Biochemist: The target is the Lipopolysaccharide-assembly protein from Akkermansia glycaniphila.

Target sequence: MKRTKRTFFLALSGMLLLGTLPGCGYHIGGLKPKALASMKTFNVVMMENRSLEPQAGVLMTSALTDVLQRDGTYEIATRNAGDFRIEGCVTGISFRQERSSYTDSYLSTEIGLQLFVTYNVYSNKTGKLLTSGSTTATSTFFNSGNVQTARTNALSYAVRRAAENIADRLTNG

Starting minibinder: DEAERIYQAFQQKLQEKEQNGHLSEQDKKRNRMYAKLFRLAYRMYEQTDNPKNREVILRQMKQLYPGFLQ

Computed backbone of the complex, before any changes:
């Protein structure tokens, strides 16, 4: 990535606040979807969880909130409903055995995790559905050592990726 | 209130786990994740007036605690 004129400027976060310079920035797209063009503040409603992972709904809610807050395109509403709200559901989590390998006579199995999330975005002022969609994200972990903890960490990674996918759609129309 | 009791039970159990030692770095990371999740859920519960939304939050807090335990 070429950052020609910015290499002399160590005030690090200026690019984020100004949005992208022409053709060079990728952290903030600068182009809201048309349905959200007038929207400034948001809130995330607790995501429903239809998966068998008990933490998935709260984890998805947390990750989406964090990603949107750090992106900076929209401001989180703290005292009341924002301009729009995001509602959604973790509709499923699936696991599949990817492969086994051995090293020094030790076998380990790589497990693939796939996360499915749906979401709807509503205006809090009108109640109108502004946009909706779905996303998937994947992660892997190995079934050696503490498998419960490894699975939890892999889920956190997949959830973060799903949150990034959703945030990208809401900030880079 | 039930949400407060669940949160307090989590905080007590977390303190017990951390004081007993023998936690891997991955276990510590999982504990920190659950602490963040409980803190978020409880804060959202306190700030939410809609009864349907409050019930969703409480239901998920009820699932979080057994999930944290194993």
């Amino acid at each position: 990535m070429k950052r020609t004129k910015r290499t002399f400027f160590l005030a690090l976060s200026g690019m984020l606040l100004l949005g992208t310079l022409p053709g060079c920035g990728y952290h903030i797209g600068g182009l809201k979807p048309k349905a959200l063009a007038s929207m400034k503040t948001f809130n995330v409603v607790m995501m429903e969880n239809r998966s068998l992972e008990p933490q998935a709904g709260v984890l998805m809610t947390s990750a989406l909130t964090d990603v949107l807050q750090r992106d900076g395109t929209y401001e989180i509403a703290t005292r009341n409903a924002g301009d729009f709200r995001i509602e959604g559901c973790v509709t499923g989590i699936s696991f599949r055995q990817e492969r086994s390998s051995y090293t020094d006579s030790y076998l380990s199995t790589e497990i693939g995790l796939q996360l499915f999330v749906t979401y709807n975005v509503y205006s809090n002022k009108t109640g109108k559905l502004l946009t909706s969609g779905s996303t998937t994200a994947t992660s892997t972990f190995f079934n050696s050592g503490n498998v419960q903890t490894a699975r939890t960490n892999a889920l956190s990674y997949a959830v973060r990726r799903a949150a990034e996918n959703i945030a990208d759609r809401l900030t880079n129309g | 209130d039930e949400a407060e009791r669940i949160y307090q039970a989590f905080q007590q159990k977390l303190q017990e786990k951390e004081q007993n030692g023998h936690l891997s770095e991955q276990d510590k990371k999982r504990n920190r994740m659950y602490a963040k999740l409980f803190r978020l859920a409880y804060r959202m519960y306190e700030q939410t007036d809609n009864p349907k939304n409050r019930e969703v939050i409480l239901r998920q807090m009820k699932q979080l605690y057994p999930g944290f335990l194993q």

Structural biologist: All structures and binding effects here are computed predictions, not experimental measurements.

Biochemist: Binder L40 rests against target S62, while binder G67 only grazes target P54. Is L40S+G67L a better binder, worse, or equivalent?

Structural biologist: A worse binder, by prediction, so the start remains the working design. L67 settles against target P54 and Q55, but S40 hardly reaches S62. Binder A41 gains contact with target V58, while binder M33 loses target T152. Shrinking the leucine may cost more than the new packing repays.

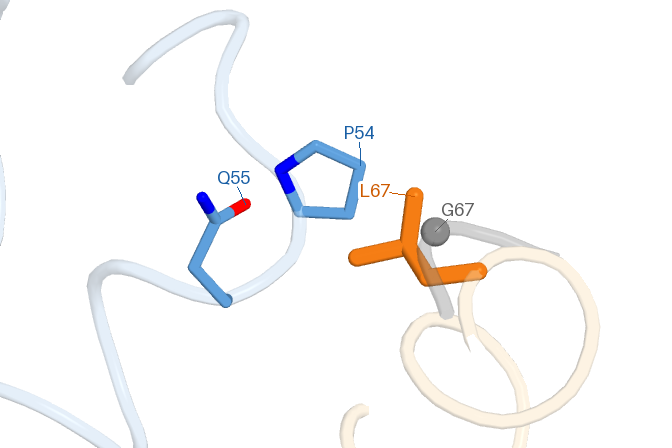
G67L is shown with the old residue in gray, the new in orange, and target P54 and Q55 in blue. In every panel, a dashed line is a polar contact in that particular model; the text follows the consensus of the predictions, so the two can differ.

Biochemist: Binder D27 brushes target N146 and T149, and binder R30 brushes target Q148, T149 and T152. How would D27H+R30Q change engagement?

Structural biologist: It is predicted to weaken engagement greatly. H27 has no lasting contact, Q30 just reaches T152, and binder V56 comes off target M46. Such light contacts don't readily explain so large a drop.

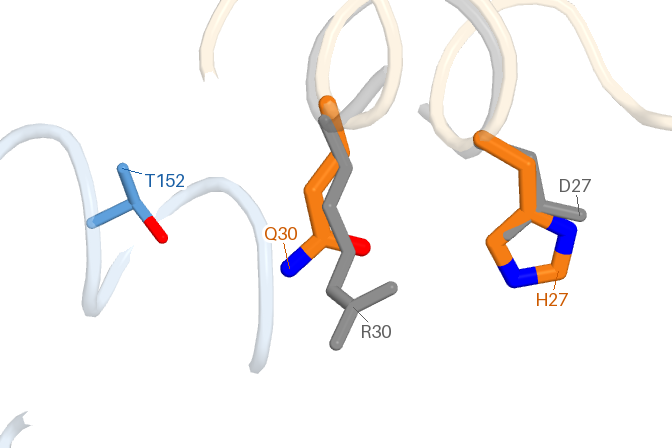
D27H+R30Q is shown near target T152, with the old binder laid onto the new pose.

Biochemist: Binder K36 forms a salt bridge with target D66, near binder L40 on target S62. Would K36Y+L40H tighten or loosen the grip?

Structural biologist: Loosen it sharply, the predictions say, leaving no reliable placement for the mutant. Tyrosine lacks lysine's positive charge and histidine is more polar than leucine, so either could be responsible.

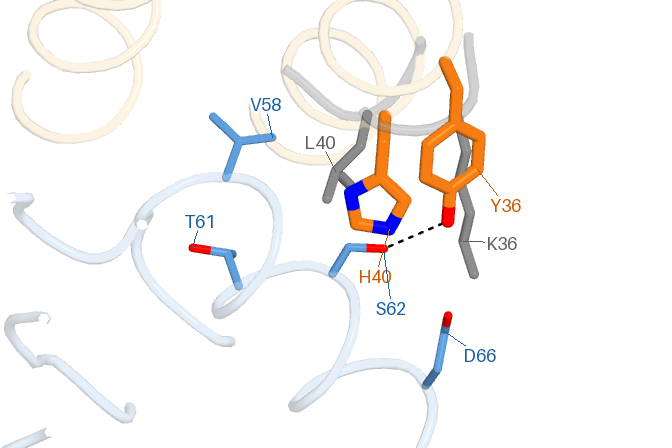
K36Y+L40H is shown with target V58, T61, S62 and D66.

Biochemist: Binder L64 lies against target Q55 and V58, and binder L40 against target S62. Is L40N+L64E better, worse, or equivalent?

Structural biologist: Far worse in the modelling, and the bound arrangement is uncertain. Both leucines become polar, and burying a charge beside V58 is probably costly.

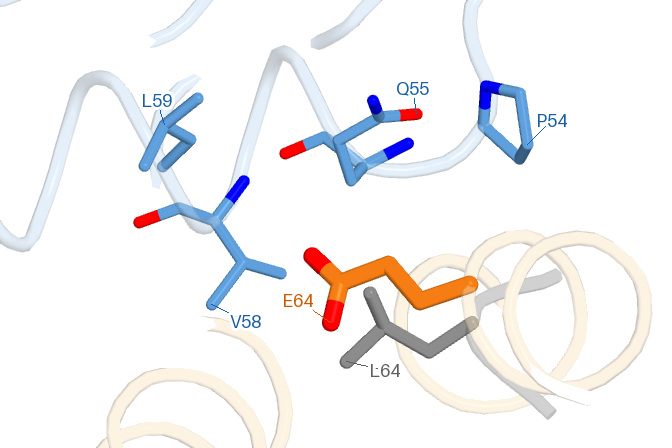
L64E is overlaid on the working design's pose beside target P54, Q55, V58 and L59.

Biochemist: Binder M44 nestles against target M46 and T61, and binder N53 skims target V45. What would M44D+N53A do to engagement?

Structural biologist: Computed engagement is much weaker, with no trustworthy pose. I suspect the short, charged aspartate, a poor partner for a greasy methionine, though the edits aren't separated.

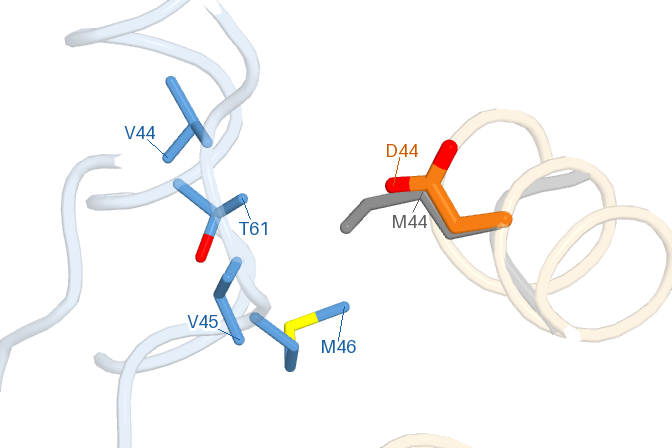
M44D is overlaid on the working design's pose beside target V44, V45, M46 and T61.

Biochemist: Would R30T+M44I tighten or loosen the grip? It changes that same methionine on target M46 and T61, plus the arginine near target Q148, T149 and T152.

Structural biologist: The expected grip is far looser, and the mutant can't be placed with confidence. Isoleucine is hydrophobic but branches near the backbone, so this site may need methionine's flexible reach. R30T could also contribute.

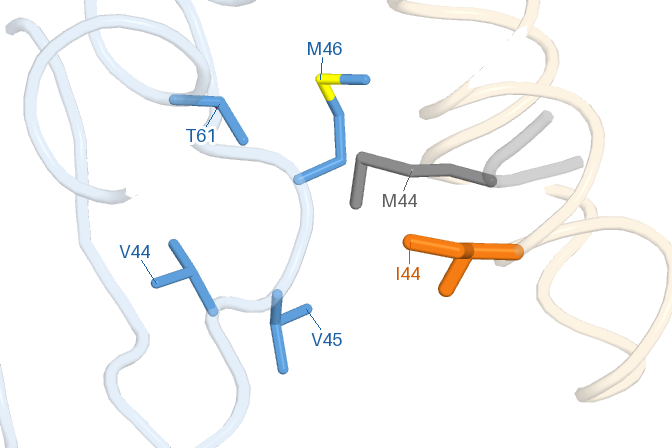
M44I is superimposed on the working design's pose near target V44, V45, M46 and T61.

Biochemist: Binder Q26 grazes target T149, and binder Q63 grazes target N49 and P54. How do you rate Q26E+Q63M?

Structural biologist: A better predicted binder, and it becomes the working design. E26 hydrogen-bonds to target N146 and lies against it and T149. M63 packs against N49 and P54, and binder R30 against target Q148. Firmer contact at both edges probably helps, with methionine suiting proline's nonpolar ring, but neither edit can take sole credit.

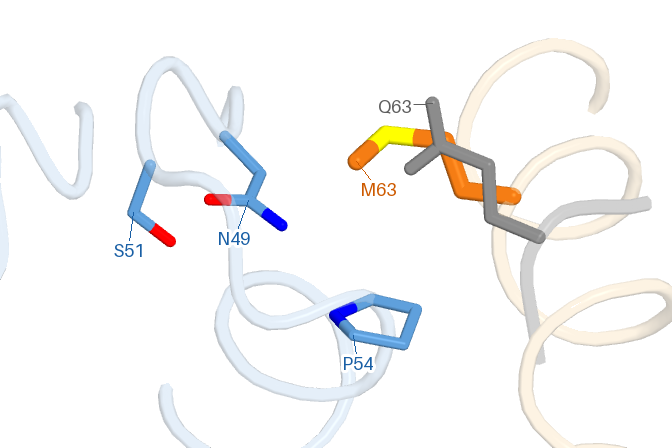
Q63M is shown with target N49, S51 and P54.

Biochemist: Binder D49, in a loop, has no stable partner, while binder V56 touches target M46 and E48. How would D49Q+V56I change engagement?

Structural biologist: Predicted engagement is about the same, so neither edit is kept. I56 touches the same pair, apparently gaining little from its extra carbon. Binder E26 loses target N146 and binder R30 loses target Q148, without evident cost.

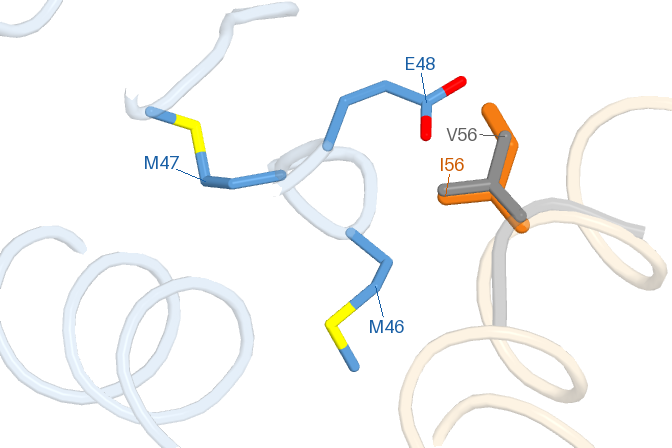
V56I is shown with target M46, M47 and E48.

Biochemist: Binder A41 sits against target V58, and binder Q47 has no regular contact. Would A41M+Q47R tighten or loosen the grip?

Structural biologist: Loosen it severely, by prediction, and no dependable pose emerges. Methionine may overfill a space that fits alanine, although I can't exclude the arginine.

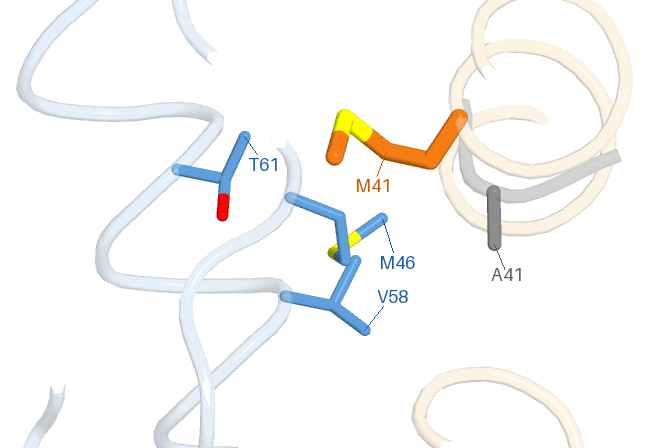
A41M is overlaid on the working design's pose beside target M46, V58 and T61.

Biochemist: Binder N53 now leans on target V45, and binder Q60 on target M46 and V58. Is N53E+Q60N better, worse, or equivalent?

Structural biologist: Better, as computed, and both edits join the working design. E53 keeps V45 and forms a salt bridge with target R79, despite the like charge of target E87 nearby. N60 keeps its packing and hydrogen-bonds to the backbone of target M47, perhaps because the shorter side chain positions its amide well. Binder T48 also bonds to R79, and binder M44 reaches V45. The gain belongs to the pair.

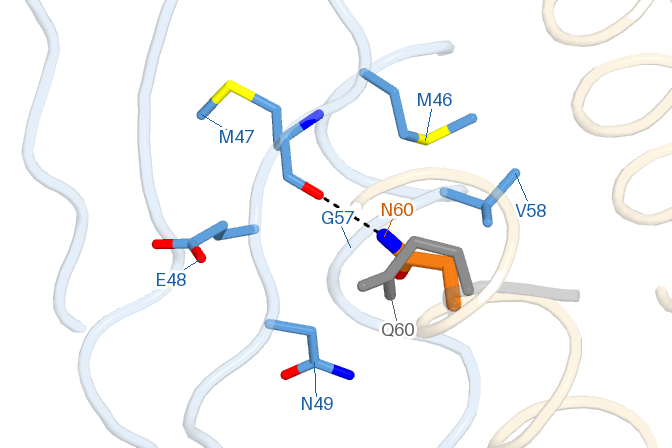
Q60N is shown with target M46, M47, E48, N49, G57 and V58.

Biochemist: Binder E26 holds target N146 and T149, while binder Y34 now just skims target P54 and Q55. How would E26D+Y34D affect engagement?

Structural biologist: It weakens modelled engagement. D26 keeps the N146 hydrogen bond but packs only against T149, and D34 bonds to Q55. Binder M33 loses target T152, and binder T48 and E53 lose their bonds to target R79. The new hydrogen bond apparently can't offset these scattered losses.

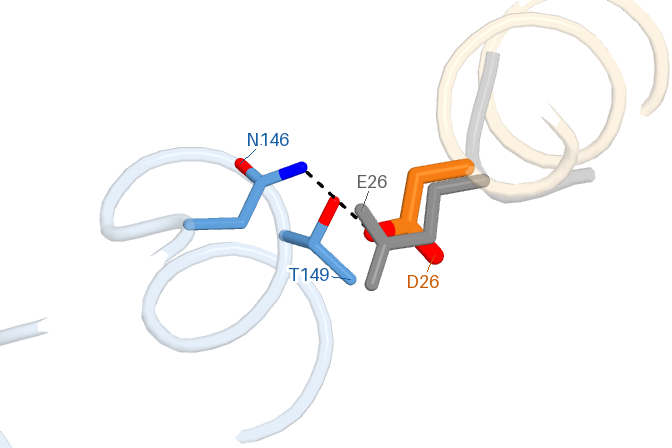
E26D is shown with target N146 and T149.

Biochemist: In the binder's loop, D49 has no steady partner and N50 brushes target R79. Would D49Q+N50D tighten or loosen the grip?

Structural biologist: Neither, likely: predicted binding is similar, so the working design stands. D50 forms a salt bridge with R79, and binder E53 is no longer close to target E87. Perhaps another acid adds little when R79 already has one.

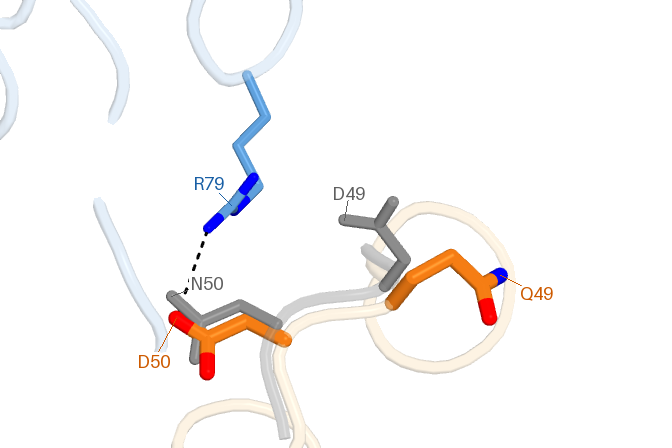
D49Q+N50D is shown with target R79.

Biochemist: Binder R30 now only grazes target Q148, as binder N50 does target R79. How do you rate R30N+N50D?

Structural biologist: Roughly equivalent in the predictions, and it isn't kept. N30 makes no lasting contact, and this time D50 merely brushes R79. That suggests the binder's arginine is dispensable here and the D50 salt bridge is unreliable.

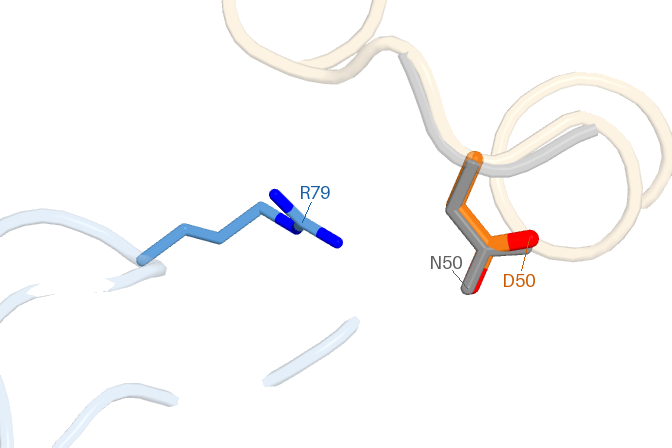
N50D is shown beside target R79.

Biochemist: Binder E26 contacts target N146 and T149, and binder R59 forms a salt bridge with target E48. How would E26P+R59E change engagement?

Structural biologist: It leaves expected engagement about unchanged, so the working design stays. P26 hardly touches those partners, E59 has none, and binder T48 and E53 lose their bonds to target R79. The contacts don't explain this tolerance, though polar bonds competing with water may be worth little.

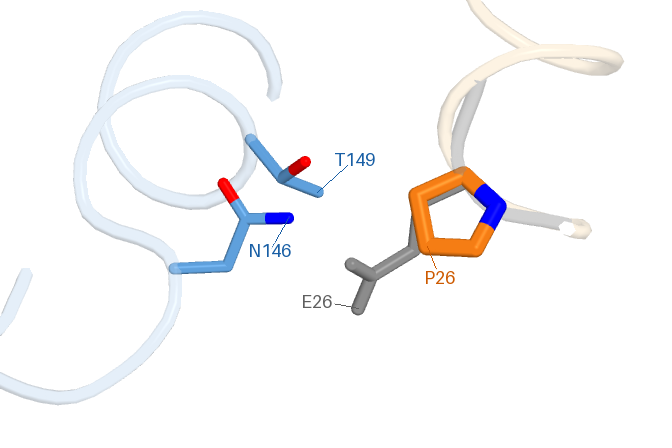
E26P is shown with target N146 and T149.

Biochemist: Binder L40 rests on target S62, while binder N60 touches target M46 and V58 and bonds to the target's M47 backbone. Would L40H+N60D tighten or loosen the grip?

Structural biologist: Loosen it, by prediction. H40 adds a hydrogen bond to S62, but D60 retains only M46, and the bonds from binder T48 and E53 to target R79 disappear. Aspartate lacks asparagine's hydrogen-bond donor, which may matter, as may losing the leucine.

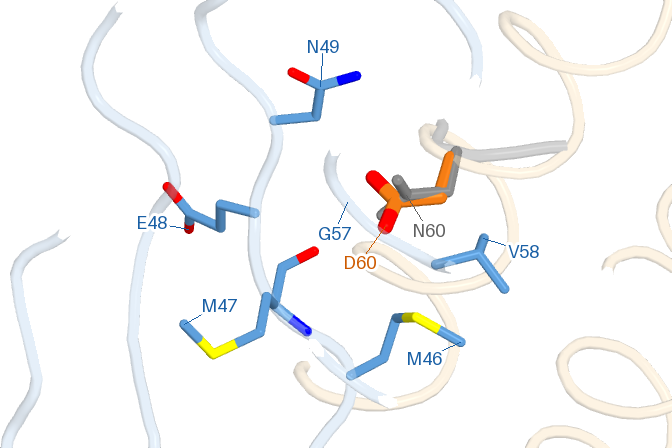
N60D is shown with target M46, M47, E48, N49, G57 and V58.

Biochemist: Binder E53 meets target V45 and R79, and binder N60 meets target M46, M47 and V58. Is E53W+N60E better, worse, or equivalent?

Structural biologist: A far worse predicted binder, with no convincing placement. An acid at binder position 60 again accompanies a loss, suggesting that site prefers a neutral amide, but bulky tryptophan could also interfere.

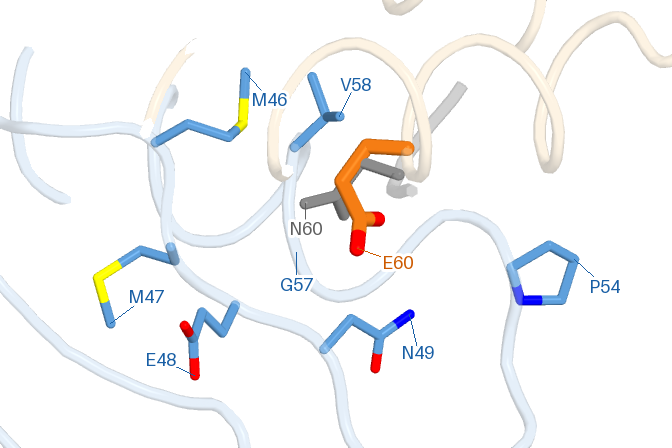
N60E is shown with target M46, M47, E48, N49, P54, G57 and V58.

Biochemist: Binder Y34 skims target P54 and Q55, and binder E53 touches target V45 and R79. How would Y34K+E53I change engagement?

Structural biologist: Computed engagement falls steeply. The binder shifts, K34 finds no stable partner, and I53 keeps only V45. Hydrogen bonds from binder E26 to target N146 and binder T48 to target R79 vanish. Those were lost harmlessly before, so the shift may matter more.

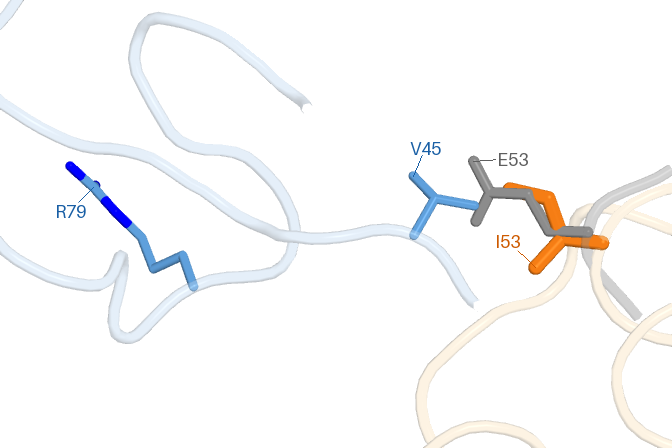
E53I is shown with target V45 and R79.

Biochemist: Which design comes out best overall?

Structural biologist: The one carrying Q26E+Q63M and N53E+Q60N. It is predicted to bind far better than the start, with a confidently modelled interface.

Final sequence: DEAERIYQAFQQKLQEKEQNGHLSEEDKKRNRMYAKLFRLAYRMYEQTDNPKEREVILRNMKMLYPGFLQ

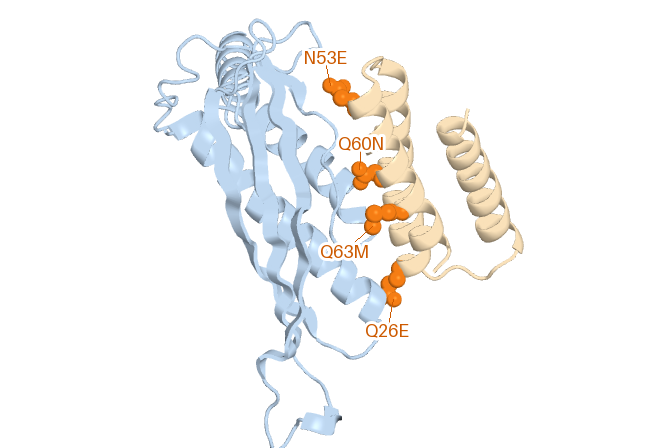
The final complex is shown with the target pale blue, the binder pale orange, and side chains differing from the start as orange spheres.

Biochemist: So what does this target want from a binder?

Structural biologist: The predictions favor a closely fitted, hydrophobic center on the binder's second and third helices. Binder L37, A41 and L64 gather around target V58, binder M44, V56 and I57 cover target M46, and binder L40 lies on target S62. Since edits came in pairs, individual preferences are inferences: leucine at 40 and 64, a small side chain at 41, and flexible methionine at 44.

Around that center, they favor a short neutral amide at binder position 60 for the target's M47 backbone, together with glutamate at 53 facing target R79. They also favor methionine at 63 against target P54, together with glutamate at 26 near target N146, though 26 tolerates some change. Binder K36, which starts out paired with target D66, seems worth keeping.

They argue against polar replacements for the central hydrophobic residues, bulk at 41 and acids at 60, and suggest caution in replacing binder D27, Y34 or E53. An extra hydrogen bond or salt bridge doesn't guarantee better predicted binding, so preserving the central packing comes first.